A binder for this site on the DUF985 domain-containing protein faced a mixed chemical problem. Acidic side chains and an arginine lay close to aromatic rings and prolines, on a surface built from strands and loops. Covering nonpolar groups usually pays, while covering charges costs them their water, and a nanobody had to manage both with one small set of loops.

Target sequence: MDPDDLIDRLKLKPHPEGGWYRQTWVAEGDGRPSGTCIYFLLKHGERSHWHRVDAAEIWHFYIGSPLVVSLADDAAGPATDHLLGPNFSAGQSPQIIVAKDQWQATSAPNGWALVGCTVSPGFTFDGFELAPPEFDIPRGG

Starting nanobody: QVQLVESGGGLVQVGGSLRLSCVVSGSISKRNSMGWYRQAPGKRREMVADIFAGGTPYYAGSVKGRFTISRDNAKKTSYLQMNNVKPEDTGVYYCRLYGPDSYWGQGTQVTVSS

Predicted structure:
Amino acid sequence: MDPDDLIDRLKLKPHPEGGWYRQTWVAEGDGRPSGTCIYFLLKHGERSHWHRVDAAEIWHFYIGSPLVVSLADDAAGPATDHLLGPNFSAGQSPQIIVAKDQWQATSAPNGWALVGCTVSPGFTFDGFELAPPEFDIPRGG
Amino acid sequence: QVQLVESGGGLVQVGGSLRLSCVVSGSISKRNSMGWYRQAPGKRREMVADIFAGGTPYYAGSVKGRFTISRDNAKKTSYLQMNNVKPEDTGVYYCRLYGPDSYWGQGTQVTVSS
Repeated sequence: MDPDDLIDRLKLKPHPEGGWYRQTWVAEGDGRPSGTCIYFLLKHGERSHWHRVDAAEIWHFYIGSPLVVSLADDAAGPATDHLLGPNFSAGQSPQIIVAKDQWQATSAPNGWALVGCTVSPGFTFDGFELAPPEFDIPRGG
Repeated sequence: QVQLVESGGGLVQVGGSLRLSCVVSGSISKRNSMGWYRQAPGKRREMVADIFAGGTPYYAGSVKGRFTISRDNAKKTSYLQMNNVKPEDTGVYYCRLYGPDSYWGQGTQVTVSS
């Protein structure tokens, strides 16, 4: 399956953090939605750059190669790496939960992947902070 | 729409000091990072300093301890205090706003003379 064909089929567009997305659901109601959901795709070698959101976010693996989700509580580190994918025997998890205001970055070192990302309460760009492009959070010791 | 205007560039003697300012006009997200980049003749543009919306700064190794970046979110302004300047600090300094949207200023020349 060609990731460029999937980007076209799902009408994905570039995200400011990197990768390709489209919002598929916004909870109904007044004020800030109780949740939002997107498709998110990384091509082989692409990254979701270090960012954080003022709400909890869950990454849901759908198809492709396993991703590396890096998490940190503090911009100074340490960051820890978590495998997002379907192979439980290889230490992968098909869901990874990112806490409110936890720094996150995701890489696709093994090939492209399509995932879902849910955010509760719903995602807004007012709550989104993207790190400067050269910024990297160090791994622990 | 969004514009970044640098000021404070000019001629400075080796070992001297200079303060650059960058004012952002237009509507921007409050959680934007701001930064300063520079470009010497014949070289790629390089990061000098970045500052997160919350005020945490980061520096290139070549300027750490000599330069200080700060920001005033109410004035939508970033500052680069350049102390103990060296000839290799000569170049065009660009302000950057980084976040959901990314913008560059037009640049301000800094020339370090011996």

Residues are numbered sequentially along each chain, not by an antibody scheme, and CDR1 to CDR3 are the nanobody's binding loops. Every structure, and every verdict on whether a swap strengthened, weakened or maintained binding, came from computation rather than measurement. Each step was compared with the working design, the best sequence up to that point.

## Step 1: Positions 52, 54 and 99

Phe52→Trp + Gly54→Asp in CDR2, combined with Gly99→Pro in CDR3, made predicted binding far weaker. The binder's Phe52 had nestled against the target's Trp103, Ala131, Pro132 and Phe135, while the glycines only grazed the surface. The variant could not be placed reliably. A bulkier ring, an acid near the target's Glu129 or a stiffened CDR3 could each have been responsible.

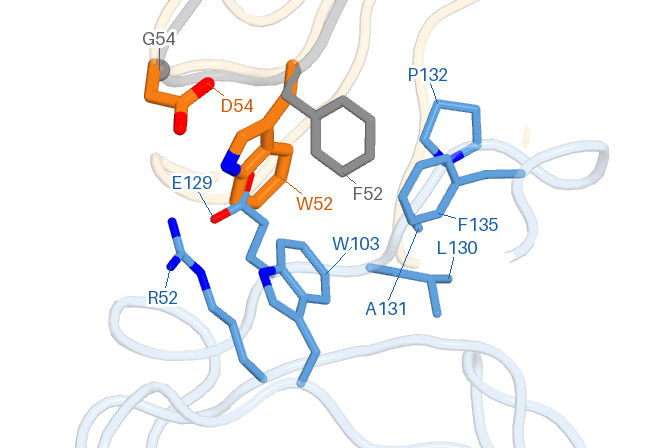
Phe52→Trp + Gly54→Asp are overlaid on the earlier pose, with old side chains gray, new ones orange and target residues, including Trp103, Glu129 and Phe135, blue. Here and below, any dashes link polar atoms that lie close in one sampled model; the description keeps to bonds found in a majority of the models.

## Step 2: An acid at 52

Phe52→Asp alone was strongly disfavored by the calculation. No dependable pose emerged. The likely reason was that a short, charged side chain could not replace the ring against the nonpolar patch around the target's Trp103 and Phe135.

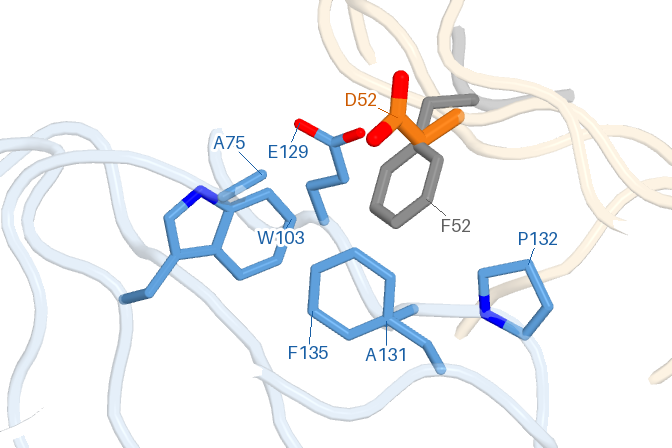
Phe52→Asp is shown beside the target's Trp103, Pro132 and Phe135.

## Step 3: Threonine at 99

With Gly99→Thr, the nanobody was less likely to bind, by the model. The glycine had only brushed the target's Pro16 and Leu130, and the variant's placement was uncertain, so contacts explained little. Perhaps CDR3 needed a backbone shape that glycine adopts more easily than branched threonine.

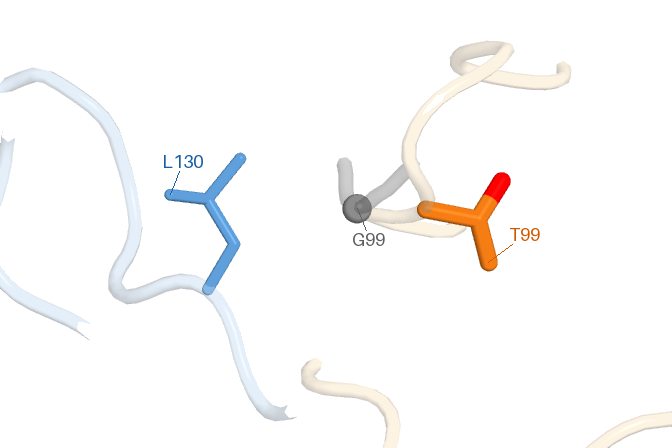
Gly99→Thr appears with the target's Leu130.

## Step 4: The CDR2 rings

Phe52→Gly + Tyr58→Phe gave much weaker predicted binding. Both original rings had leaned on the target's Phe135, and the variant had no trustworthy pose. Removing the whole side chain at 52 seemed a likelier cause than removing a hydroxyl at 58, though the two were not separated.

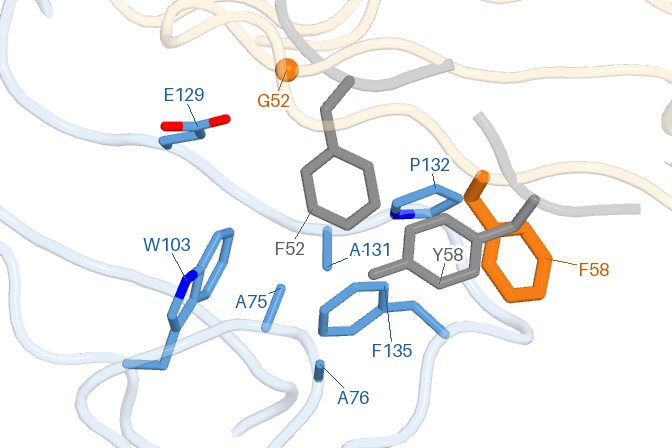
Phe52→Gly + Tyr58→Phe are drawn near the target's Ala76, Trp103 and Phe135.

## Step 5: Positions 29, 31 and 52

Ser29→Asn + Arg31→Glu + Phe52→Leu left predicted binding about the same, and the starting sequence remained the working design. Leu52 touched the same target residues as the ring had, suggesting that another hydrophobic side chain could serve there. In CDR1, Asn29 only skimmed the target, and Glu31 made no lasting contact where Arg31 had formed salt bridges to the target's Asp101 and Glu129.

New contacts elsewhere, including a hydrogen bond from the binder's Ser33 to the target's Glu129, may have offset that loss and some reduced CDR3 packing.

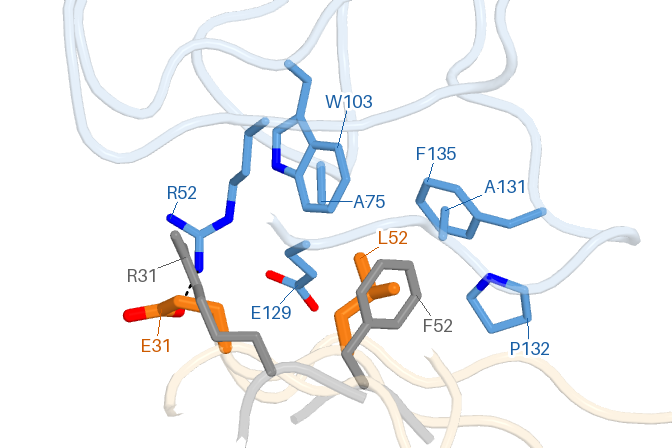
Phe52→Leu + Arg31→Glu are shown with the target's Arg52, Trp103, Glu129 and Phe135.

## Step 6: Small residues in CDR2 and CDR3

Ala53→Ser + Gly54→Ser + Ser102→Gly was favored by the calculation, and all three swaps entered the working design. Ala53 had scarcely reached the target's Glu129. Ser53 hydrogen-bonded to it through both side chain and backbone, and also to the target's Arg52.

A hydroxyl can both donate and accept hydrogen bonds, which suits a neighboring acid and base. Ser54 and Gly102 had no persistent target contacts, so Ser53 was a plausible contributor, but it was not tested alone.

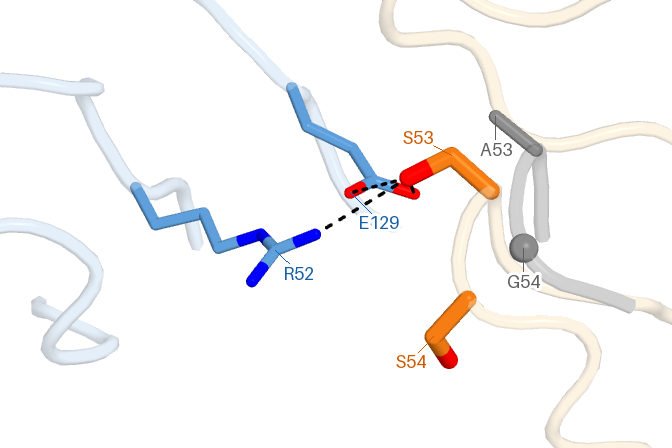
Ala53→Ser + Gly54→Ser appear beside the target's Arg52 and Glu129.

## Step 7: A swap in each loop

Arg31→Ser + Phe52→Leu + Tyr98→Asp made binding far less likely, by the model. No reliable complex was found. Serine could not keep Arg31's salt bridge to the target's Asp101, and aspartate put a charge where Tyr98 had rested on the target's Pro132 and Pro133. Since leucine at 52 had been tolerated in step 5, suspicion fell more on these two swaps.

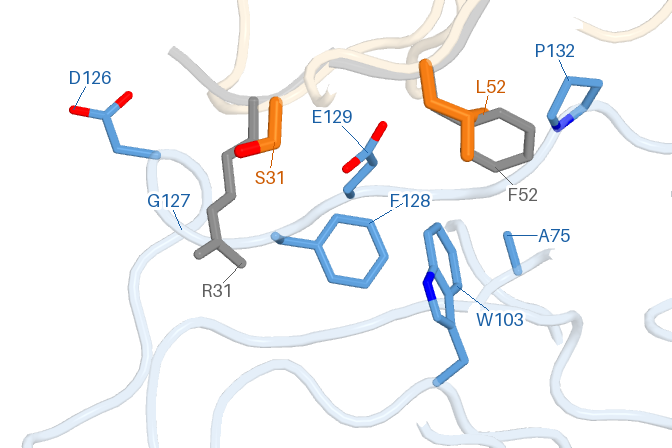
Arg31→Ser + Phe52→Leu are overlaid on the earlier pose, near the target's Trp103, Gly127 and Glu129.

## Step 8: Positions 33 and 53

After Ser33→Ala + Ser53→Arg, predicted binding was far weaker. Both serines had hydrogen-bonded to the target's Glu129, and the variant lacked a convincing pose. Alanine removed a hydroxyl, while arginine brought bulk and positive charge close to the target's Arg52. Either could have disrupted this polar cluster.

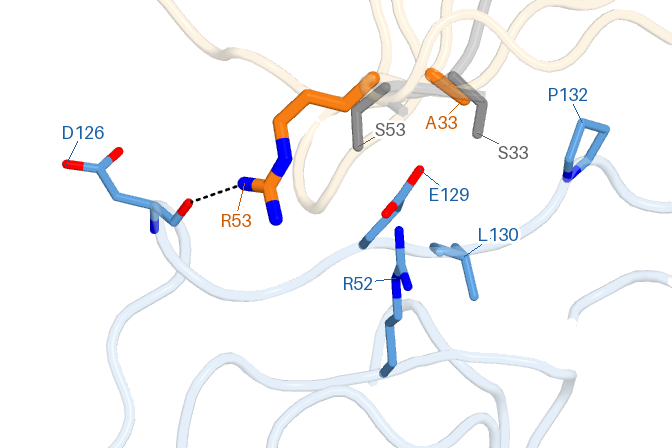
Ser33→Ala + Ser53→Arg are drawn with the target's Arg52, Glu129 and Pro132.

## Step 9: Charge reversal at 31

Arg31→Glu on its own was heavily disfavored by the calculation. The arginine had paired with the target's Asp101, hydrogen-bonded to its Gly127 backbone and lain against its Asp54 and Glu129. The variant could not be positioned with confidence, plausibly because those acids repelled glutamate. The same swap had been tolerated among different neighbors in step 5, so its cost apparently depended on context.

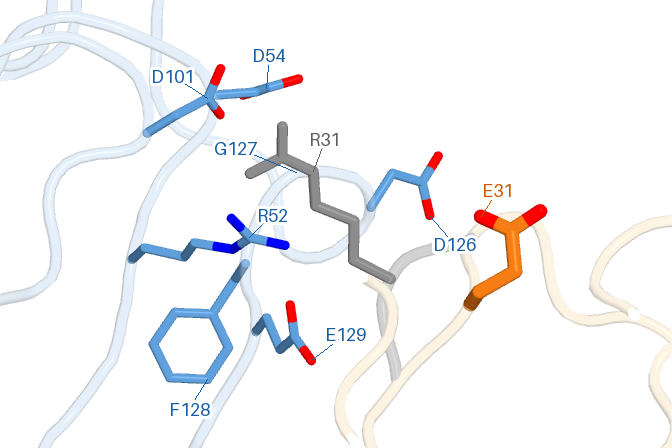
Arg31→Glu is shown among the target's Arg52, Asp54, Asp101 and Glu129.

## Step 10: Positions 30 and 33

Lys30→Ser + Ser33→Thr strengthened predicted binding, and both swaps were carried forward. Thr33 kept the hydrogen bond to the target's Glu129 and the contact with its Pro132, where an extra methyl may have improved the fit. Lys30 had only grazed the target's Asp126, and Ser30 had no stable partner. Next door, the binder's Ser29 gained a hydrogen bond to the Asp126 backbone, hinting that CDR1 had settled differently. Neither swap could be credited alone.

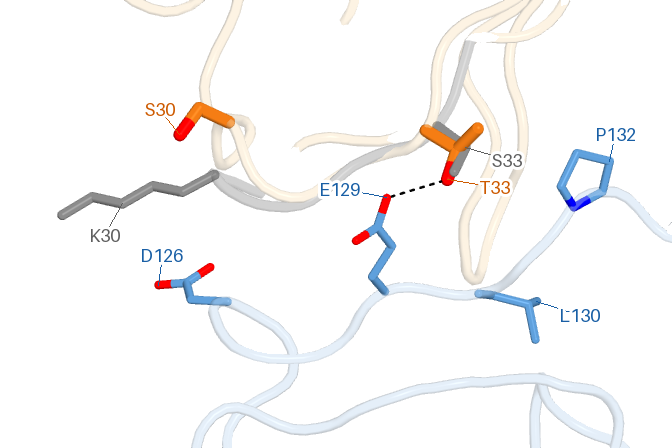
Lys30→Ser + Ser33→Thr appear with the target's Asp126, Glu129 and Pro132.

## Step 11: Tyrosine at 29

Ser29→Tyr made the nanobody more likely to bind, by the model, and joined the working design. The serine's hydrogen bond disappeared, but the ring lay against both Phe125 and Asp126 of the target. The binder's Ser30 now hydrogen-bonded to Asp126 through side chain and backbone, and its Arg31 exchanged the bond to the target's Gly127 for a backbone-to-backbone bond with Asp126. The ring seemed both to add packing and to seat its loop.

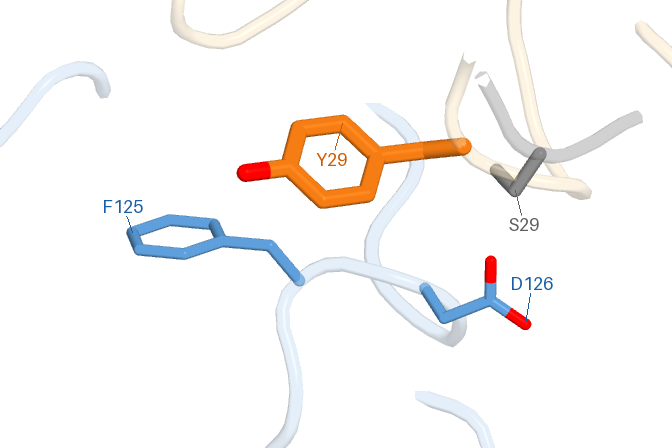
Ser29→Tyr is shown beside the target's Phe125 and Asp126.

## Step 12: Glutamate at 31 in the revised CDR1

Arg31→Glu, tried in this new background, left predicted binding far weaker. No credible pose remained. Glutamate could in principle have made the new backbone bond to the target's Asp126, so the result pointed to the side chain and its charge pairing with the target's Asp101.

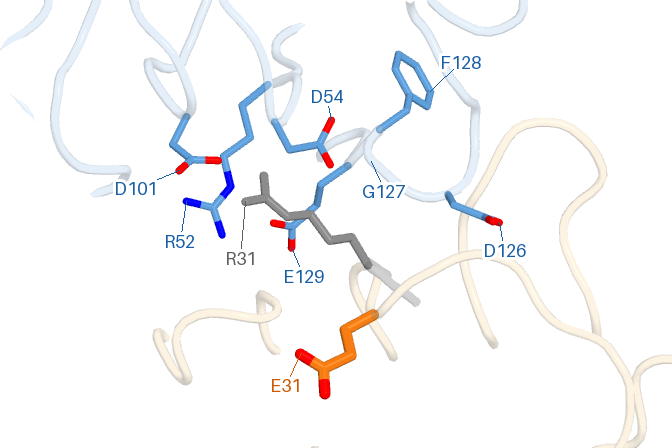
Arg31→Glu is drawn with the target's Asp54, Asp101, Asp126 and Glu129.

## Step 13: Positions 29 and 58

Tyr29→Phe + Tyr58→Asn was disfavored by the calculation. Phe29 still met the target's Phe125 and Asp126. Asn58 still touched the target's Phe135, but lacked the hydrogen bond that Tyr58 by then made to the target's Ala76 backbone. The shorter reach at 58 offered one explanation, though the missing hydroxyl at 29 may also have mattered.

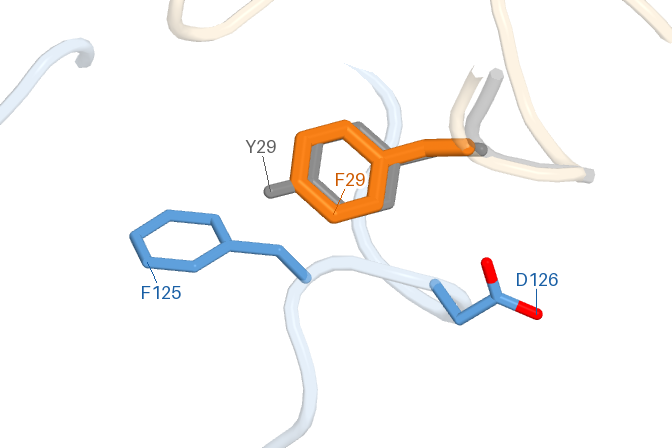
Tyr29→Phe appears next to the target's Phe125 and Asp126.

## Step 14: Positions 31 and 98

With Arg31→Tyr + Tyr98→Ile, binding became much less likely, by the model. Tyr31 kept the backbone bond to the target's Asp126 and similar packing, but had no salt bridge to Asp101. Ile98 reached the target's Pro132 but no longer Pro133. Filling the space was apparently not enough, although the lost charge and the lost ring could not be weighed separately.

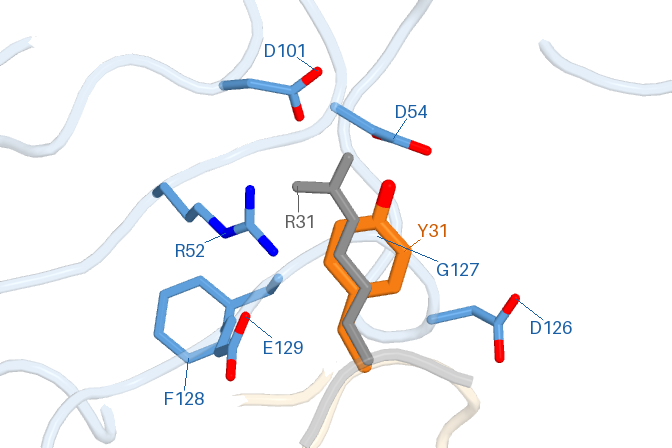
Arg31→Tyr is shown among the target's Asp54, Asp101, Phe128 and Glu129.

## Step 15: Leucine at 29

Tyr29→Leu weakened predicted binding. Leucine held on to the target's Phe125 but not Asp126, and the binder's Arg31 lost its backbone bond to that aspartate. Hydrophobicity alone seemed a poor substitute for a long, flat ring.

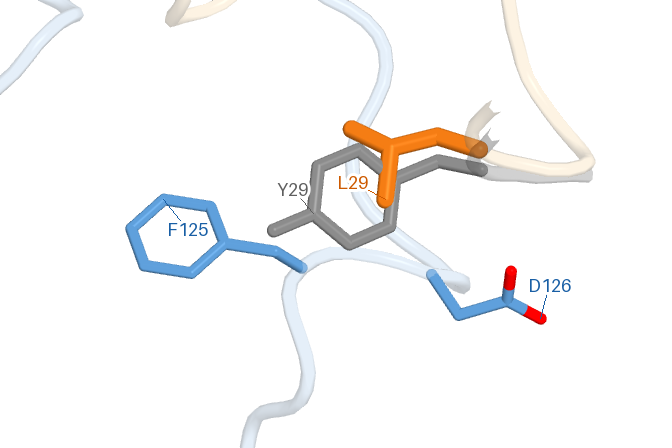
Tyr29→Leu is drawn beside the target's Phe125 and Asp126.

## Step 16: Threonine at 29

Tyr29→Thr was disfavored by the calculation. Mirroring leucine, threonine touched the target's Asp126 but not Phe125, and the binder's Ser30 lost its hydrogen bonds to Asp126. Together, these two steps suggested that position 29 worked best when it spanned both target residues.

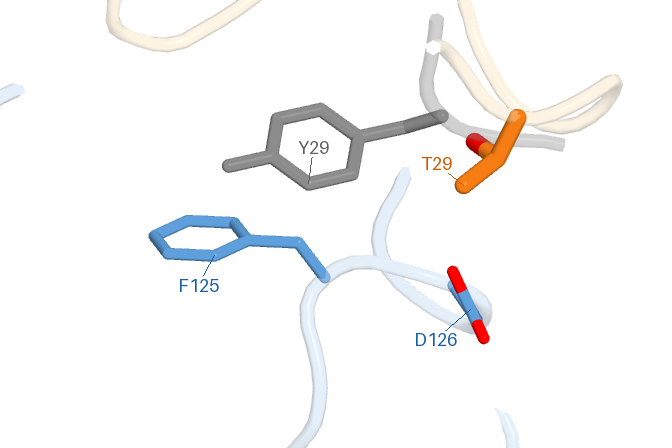
Tyr29→Thr appears with the target's Phe125 and Asp126.

## Step 17: Positions 30 and 98

Ser30→Thr + Tyr98→Trp produced weaker predicted binding. Thr30 kept the backbone hydrogen bond to the target's Asp126, but simple contact replaced the side-chain bond. Trp98 covered the same prolines as tyrosine. The lost bond or the larger ring may have been costly, but hydrogen bonds were also gained elsewhere, so the contacts gave no clear answer.

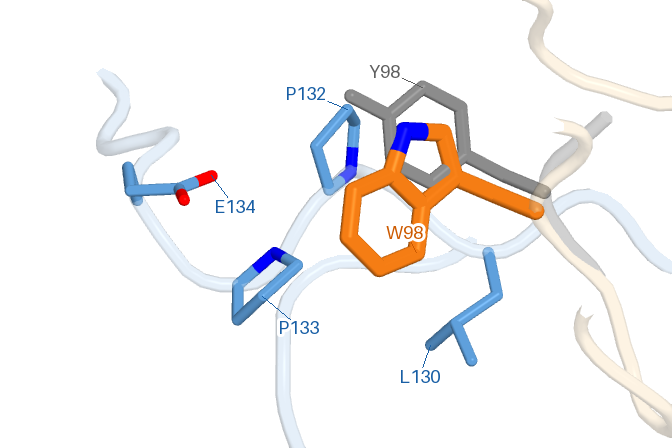
Tyr98→Trp is shown near the target's Leu130, Pro132, Pro133 and Glu134.

## Step 18: Positions 52, 58 and 98

Phe52→Arg + Tyr58→Val + Tyr98→Ile left the nanobody far less likely to bind, by the model. The variant had no well-defined pose. These swaps removed the rings covering the target's Trp103, Pro132, Pro133 and Phe135 and introduced a charge there, probably undoing much of the nonpolar interface.

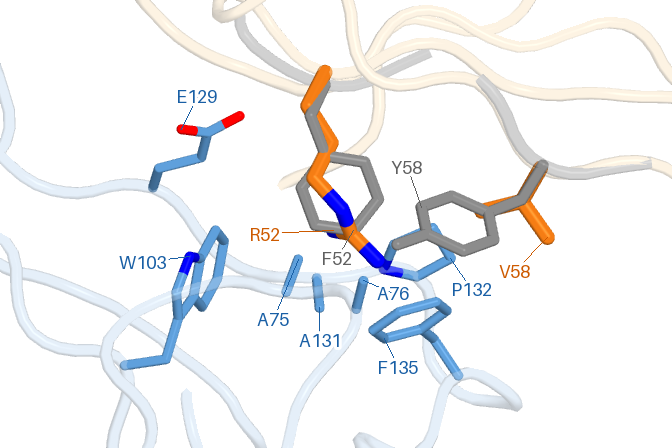
Phe52→Arg + Tyr58→Val are overlaid on the earlier pose, beside the target's Ala76, Trp103, Pro132 and Phe135.

## The resulting design

The best design overall came from step 11. It carried Ser29→Tyr + Lys30→Ser + Ser33→Thr + Ala53→Ser + Gly54→Ser + Ser102→Gly. Its predicted binding was far stronger than that of the start, and its interface was modelled with confidence.

Final nanobody: QVQLVESGGGLVQVGGSLRLSCVVSGSIYSRNTMGWYRQAPGKRREMVADIFSSGTPYYAGSVKGRFTISRDNAKKTSYLQMNNVKPEDTGVYYCRLYGPDGYWGQGTQVTVSS

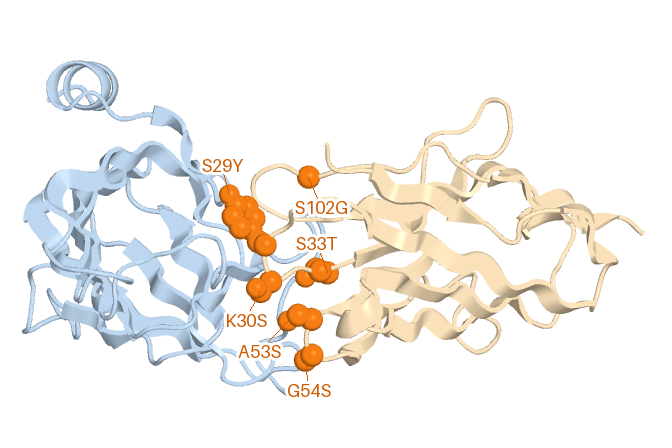
The whole final complex is shown with the target pale blue, the binder pale orange and side chains that differ from the start as orange spheres.

## What this target wants

On the nonpolar surfaces, the predictions favored rings. The binder's Phe52 covered the patch around the target's Trp103 and Phe135, Tyr58 met the target's Phe135 and Ala76 backbone, and Tyr98 lay on its Pro132 and Pro133. Leucine at 52 was tolerated in one combination, and positions 58 and 98 were only changed alongside others. The evidence at 29 was more direct: tyrosine, spanning the target's Phe125 and Asp126, beat serine, leucine and threonine.

Around the charges, the predictions favored the binder's Arg31 facing the target's Asp101, supported by small hydroxyl side chains: Ser30 for the target's Asp126, Thr33 for its Glu129, and Ser53 between its Glu129 and Arg52.

They argued against a charge or glycine at binder position 52, threonine in place of Gly99, and replacing the hydroxyls at 33 and 53 together. In all but one background, they also argued against giving up the arginine at 31.